Editing an antibody Fv against an HNH domain-containing protein

The target was an HNH domain-containing protein, and the sequence used may represent just one domain of it. The antibody site combined loop residues with a neighbouring helical surface and contained both hydrophobic and charged side chains.

Target sequence: MKSIIPGEDDKRCFICQKYGPEHVHHCLHGPYRWLADKYGLTVHLCVSCHMLLHDKGRYDRELEALAQEAFESKYSHEEFMQIFQKNWR

Starting Fv: VH: EVQLVQSGAEVKKPGDSLKISCKGSGYTNGFQKIGWVRQKPGKGLEWMGIIFLGIGTTRYSPSSLGQVSISVDKSISTAYLQWSSLKASDTAMYYCARVRPSVADGILSIYVDYWGQGTLVTVSS VL: QSVLTQPPSVSAAPGQKVTISCSGSNSNIGGNLVSWYQQLPETAPKLLIYENNKRPSGIPDRFSGSKSGTSATLGITGLQTGDEADYYCGTEEDGSDIIVFGTGTKVTVL

All structures and binding effects described here were computed, and none was measured. H: and L: mark the antibody's heavy and light chains, and residues without a prefix belong to the target. Numbering runs sequentially along each chain rather than following an antibody convention. Each mutant was built from, and compared with, the best design so far, called the incumbent.

1. H:Gly106→Asn/L:Asp97→Gly gave weaker predicted binding than the starting design. L:Asp97, in CDR-L3, had formed a salt bridge with Arg58 and had both hydrogen-bonded to and rested against Tyr59. Glycine left only a glancing contact with Arg58. In CDR-H3, H:Asn106 merely grazed Leu52, as the glycine had, while H:Leu108 settled against Arg58. Losing the carboxylate was the likelier cause, although the edits were not tested separately.

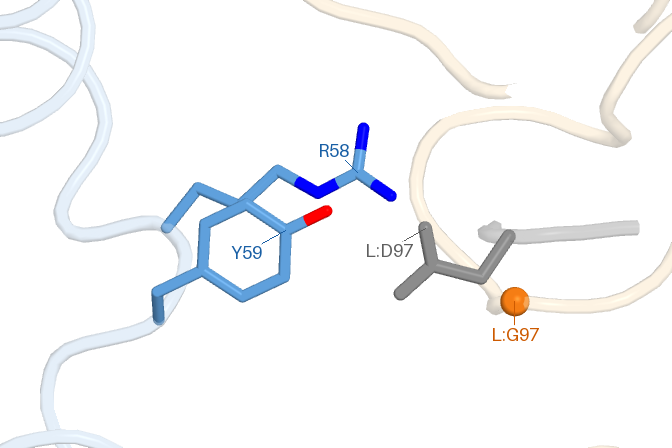
L:Asp97→Gly beside Arg58 and Tyr59, with the old side chain in gray, the new one in orange and target residues in blue. Here and below, any dashes link polar atoms that lie close in one sampled model; some don't hold up in repeat predictions, and the text doesn't count them.

2. With H:Ser109→Gly/H:Ile110→Pro, predicted binding was reduced. These CDR-H3 residues had been peripheral, the serine brushing Arg58 and the isoleucine brushing Arg58 and Tyr59. Neither replacement kept a steady contact. So little was lost directly that the cost may have come from loop shape, since a flexible glycine now sat beside a constrained proline.

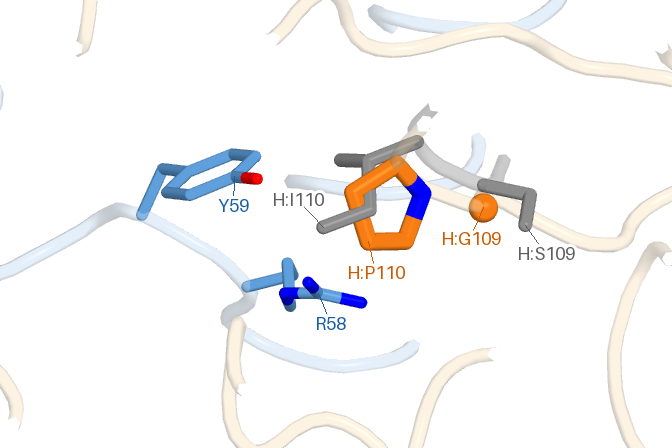
H:Ser109→Gly/H:Ile110→Pro, shown with Arg58 and Tyr59.

3. H:Arg100→Pro was predicted to be damaging. The arginine had only skimmed Gln17, and proline made no steady contact, but the effects spread along CDR-H3. H:Val103 lost its backbone hydrogen bond to Lys18, and H:Leu108 lost its own to Arg58. In CDR-H1, H:Phe31 drew away from Glu62. New packing of H:Pro101 against Gln17 and H:Leu108 against Arg58 did not compensate. Consecutive prolines probably bent the loop away from its hydrogen-bonding geometry.

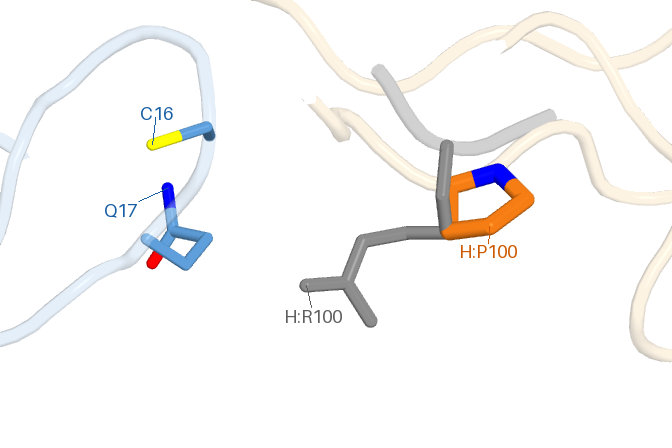
H:Arg100→Pro near Cys16 and Gln17.

4. Predicted binding was weaker for H:Ile107→Tyr/L:Gly95→Val. Position H:107, in CDR-H3, stayed at the fringe of Leu52 with either side chain. In CDR-L3, valine turned a faint contact with Arg58 into real packing, and H:Leu108 also closed against that arginine. These added contacts did not explain the decline. A branched residue may have strained a backbone suited to glycine, but the tyrosine could equally have been responsible.

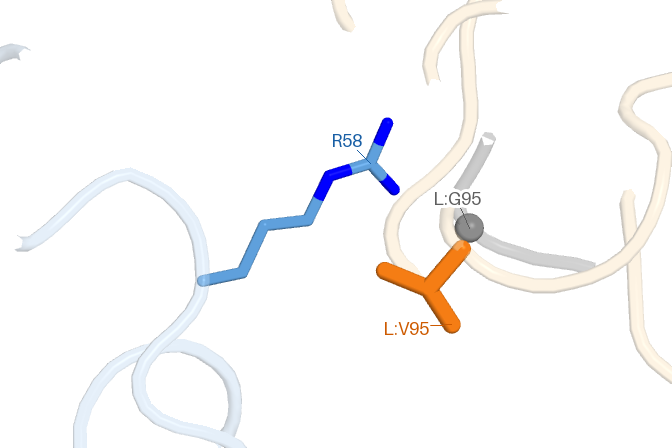
L:Gly95→Val next to Arg58.

5. The single edit H:Gly30→Asp reduced predicted binding. This CDR-H1 glycine had lain just within reach of Pro6, and aspartate pressed against it. Proline's ring offers a carboxylate no hydrogen-bond donor, so the closer contact may have shielded a charge from water without compensation. The loop may also have needed glycine's backbone freedom.

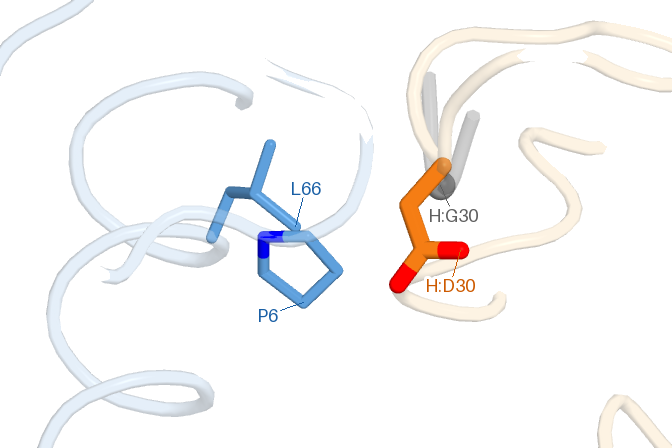
H:Gly30→Asp, shown with Pro6 and Leu66.

6. For H:Phe31→Leu/L:Asp97→Arg, predicted binding was much weaker. The phenylalanine had nestled among Phe14, Ile15, Tyr59, Glu62 and Leu63, and leucine retained all of these except Glu62. The light-chain change was more drastic. L:Arg97 still lay against Tyr59, but it lost the hydrogen bond and put a positive charge beside Arg58, where a salt bridge had been. The salt bridge from L:Glu92 to Arg58 disappeared too. Charge reversal probably did much of the harm, though the smaller leucine may have contributed.

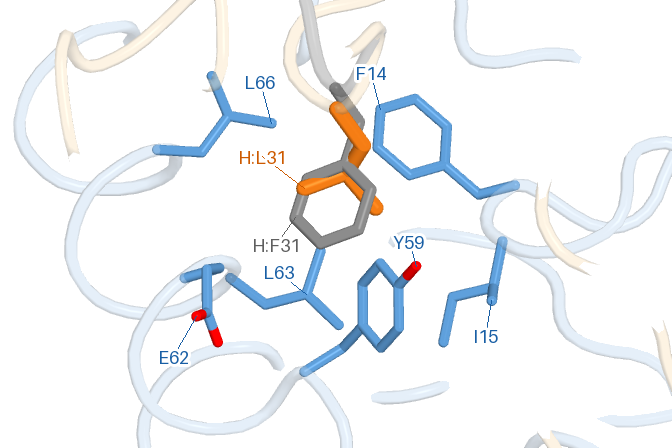
H:Phe31→Leu among Phe14, Ile15, Tyr59, Glu62, Leu63 and Leu66.

7. H:Arg59→Phe was predicted to be tolerated, with binding essentially unchanged. The CDR-H2 arginine's salt bridge to Glu62 was lost, and phenylalanine found no steady partner, while H:Arg100 moved against Gln17. That salt bridge apparently contributed little overall, or the new contact offset its loss. The starting design remained the incumbent.

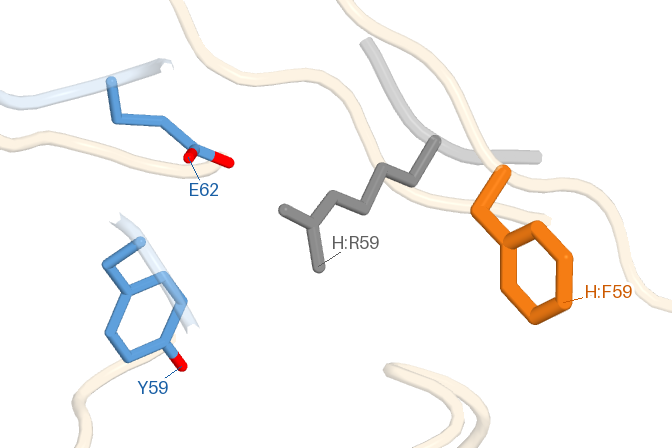
H:Arg59→Phe near Tyr59 and Glu62.

8. Predicted binding fell with H:Ile55→Arg. From CDR-H2, isoleucine had covered Glu62, Ala65 and Leu66 on a target helix. Arginine kept Ala65 but left the others, lying along Arg61 and hydrogen-bonding to the backbone of Trp88. A new hydrogen bond was apparently poor payment for giving up hydrophobic cover of Leu66 and approaching another arginine.

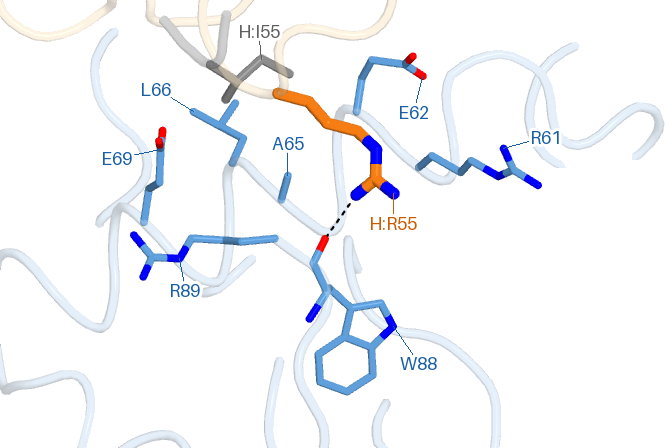
H:Ile55→Arg with Arg61, Glu62, Ala65, Leu66 and Trp88.

9. H:Pro101→Val/H:Ser102→Ala improved predicted binding, and this mutant became the incumbent. In CDR-H3, valine rested on Ile15 just as proline had, while alanine gave up serine's slight contact with Cys16. Elsewhere, H:Leu108 gained packing against Arg58 and H:Phe31 lost it against Glu62. Both shifts had also occurred in mutant 3, so the contacts offered no clear explanation. Removing the proline may have let the loop settle better while keeping a hydrophobic group on Ile15, but neither edit was isolated.

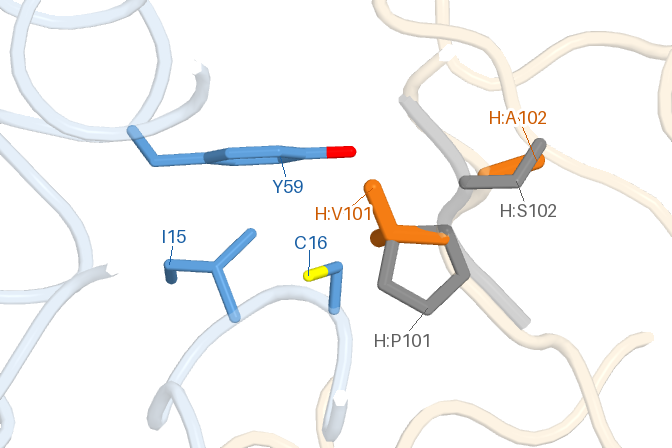
H:Pro101→Val/H:Ser102→Ala beside Ile15, Cys16 and Tyr59.

10. The mutant H:Phe52→Ser/H:Val103→Ile had weaker predicted binding than the new incumbent. The CDR-H2 phenylalanine had lain against Tyr59 and Glu62, whereas serine offered only a hydrogen bond to Glu62. At H:103, isoleucine preserved valine's contacts with Cys16 and Cys49 and the backbone hydrogen bond to Lys18, and added packing with Lys18, Ser48 and Leu52.

The surroundings also rearranged. H:Lys33 exchanged its hydrogen bond to Tyr59 for packing and took over the Glu62 salt bridge from H:Arg59. H:Phe31 returned to Glu62, and L:Asp97 no longer leaned on Tyr59. Removing the ring plausibly outweighed the extra contacts, leaving the isoleucine's own effect unknown.

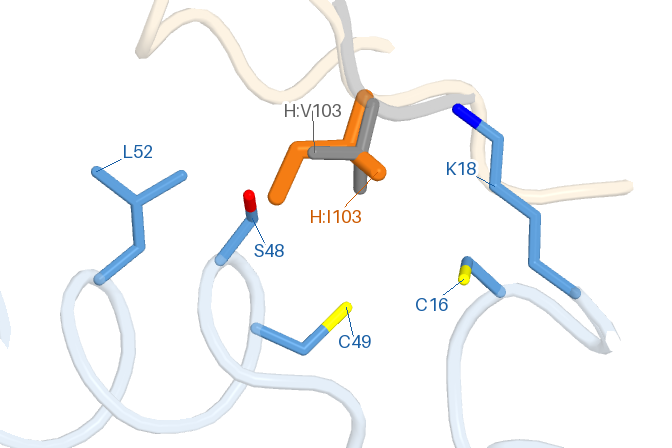
H:Val103→Ile among Cys16, Lys18, Ser48, Cys49 and Leu52.

11. Predicted binding was stronger with H:Gln32→Glu/H:Arg100→Met, and both edits were carried forward. Position H:32, in CDR-H1, had no steady target contact before or after. Methionine fitted against Gln17, which arginine had only skimmed. H:Val101 also reached Tyr59, although H:Lys33 lost its hydrogen bond to that residue. Unlike the proline of mutant 3, methionine provided a flexible, nonpolar side chain without locking the backbone, which may have suited this position. The glutamate could also have helped indirectly, since both edits made the Fv less positive.

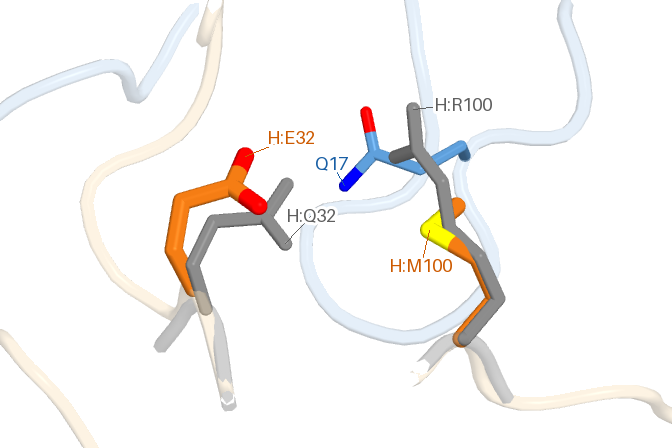
H:Gln32→Glu/H:Arg100→Met, shown with Gln17.

12. H:Gly54→Ala was predicted to be advantageous and joined the incumbent. Both glycine and alanine made only marginal contact with Leu66 and Glu69, so the contacts did not account for the gain. The methyl group may have steadied CDR-H2 or added a little nonpolar surface near Leu66. As the only edit, it could be credited with the predicted improvement.

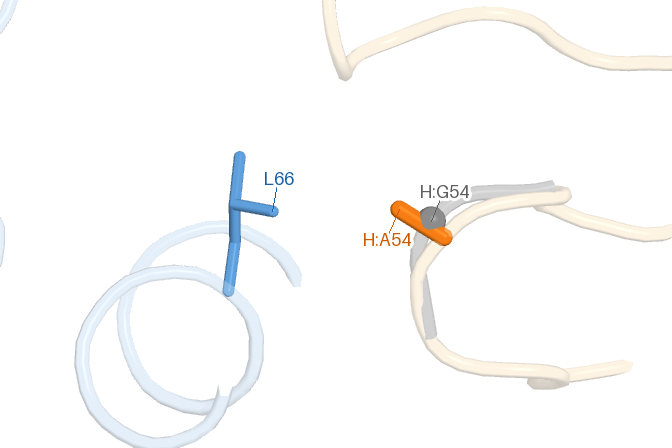
H:Gly54→Ala near Leu66.

13. H:Phe52→Tyr/L:Asp97→Tyr sharply reduced predicted binding. H:Tyr52 kept the contact with Glu62 but lost Tyr59. L:Tyr97 stacked against Arg58 and Tyr59 without reproducing aspartate's salt bridge or hydrogen bond, and H:Arg59 came close to the similarly charged Arg61. Aromatic bulk seemed a poor substitute for the carboxylate. However, both replacements tried at H:52 had lost Tyr59, so either edit could have been costly.

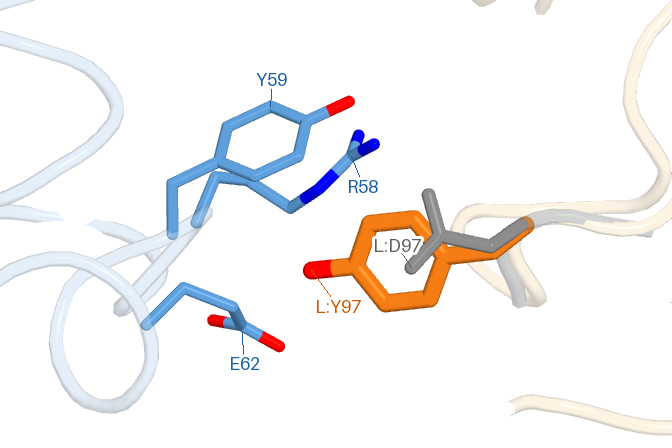
L:Asp97→Tyr with Arg58, Tyr59 and Glu62.

14. With H:Asn29→Phe/H:Ile55→Val, predicted binding was weaker. The CDR-H1 asparagine had fitted against Gly7 and Phe14 and hydrogen-bonded to the Phe14 backbone, whereas phenylalanine made no steady contact. Valine retained isoleucine's partners, Glu62, Ala65 and Leu66. New contacts from H:Phe31 to Glu62 and H:Val101 to Cys16 did not rescue the mutant. Loss of the asparagine's polar anchor was the more evident explanation, though the shorter valine may have covered the helix less well.

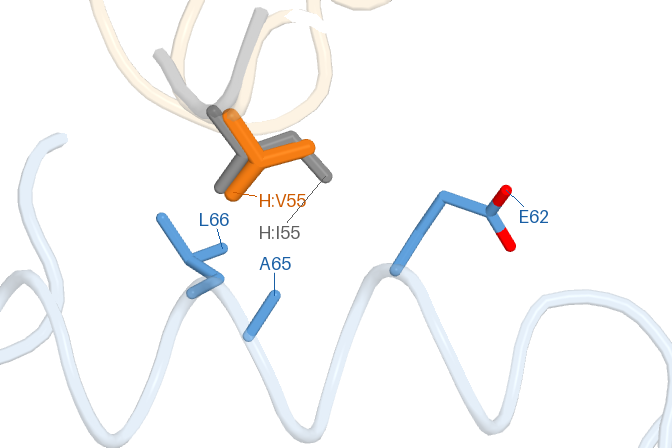
H:Ile55→Val against Glu62, Ala65 and Leu66.

15. H:Phe31→Gln/H:Val101→Phe was predicted to be severely damaging. Glutamine kept Phe14 but lost Ile15, Tyr59 and Leu63. H:Phe101 met Ile15 and Tyr59 as valine had, gaining no new partner. H:Gly30 lost its main-chain hydrogen bond with Pro6, H:Met100 left Gln17, and H:Val103 left Ser48. A polar amide probably suited the hydrophobic patch poorly, and the larger ring at H:101 may have displaced neighbouring residues, but their shares could not be separated.

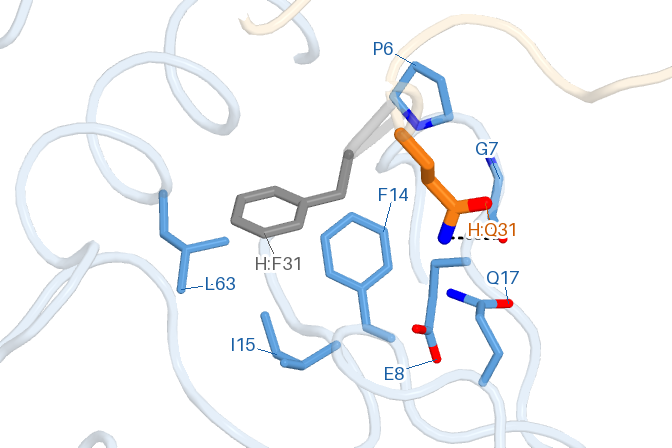
H:Phe31→Gln near Pro6, Gly7, Phe14, Ile15, Gln17 and Leu63.

The best design overall was mutant 12, which carried H:Gln32→Glu/H:Gly54→Ala/H:Arg100→Met/H:Pro101→Val/H:Ser102→Ala and an unchanged light chain. Its predicted binding was much stronger than that of the starting Fv, and its interface was modelled with confidence.

Final Fv: VH: EVQLVQSGAEVKKPGDSLKISCKGSGYTNGFEKIGWVRQKPGKGLEWMGIIFLAIGTTRYSPSSLGQVSISVDKSISTAYLQWSSLKASDTAMYYCARVMVAVADGILSIYVDYWGQGTLVTVSS VL: QSVLTQPPSVSAAPGQKVTISCSGSNSNIGGNLVSWYQQLPETAPKLLIYENNKRPSGIPDRFSGSKSGTSATLGITGLQTGDEADYYCGTEEDGSDIIVFGTGTKVTVL

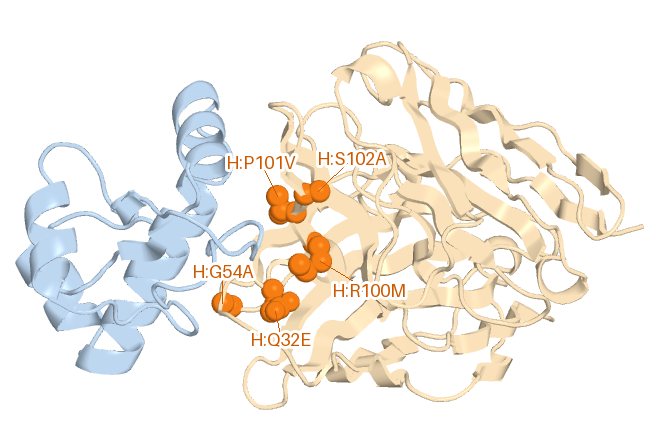
The whole final complex, with the target in pale blue, the Fv in pale orange and the side chains that differ from the start as orange spheres.

For this target, the predictions favored hydrophobic cover of the surface around Ile15 and Tyr59, with acidic partners for Arg58. H:Phe31 spanned Phe14, Ile15, Tyr59 and Leu63, H:Phe52 lay against Tyr59 and Glu62, and H:Ile55 covered Ala65 and Leu66, with a small alanine preferred to glycine at H:54. L:Asp97 and L:Glu92 paired with Arg58, and the aspartate also hydrogen-bonded to Tyr59. Every mutant lacking that aspartate fared worse, though each carried a second edit.

In CDR-H3, the predictions favored moderate-sized nonpolar residues, with H:Met100 on Gln17 and H:Val101 on Ile15 and Tyr59. They also favored a loop that preserved the backbone hydrogen bonds from H:Val103 to Lys18 and H:Leu108 to Arg58. In CDR-H1, H:Asn29 and H:Gly30 held the target's backbone at Phe14 and Pro6. The salt bridge from H:Arg59 to Glu62 appeared dispensable, while those from L:Glu51 to Lys18 and framework H:Lys74 to Glu69 went untested.

The predictions argued against new prolines in CDR-H3, positive charge beside Arg58, aspartate against Pro6, and polar replacements for H:Phe31, H:Phe52 or H:Ile55. Extra contacts alone were a poor guide, and the favored edits refined the loops while keeping the main hydrophobic and polar anchors in place.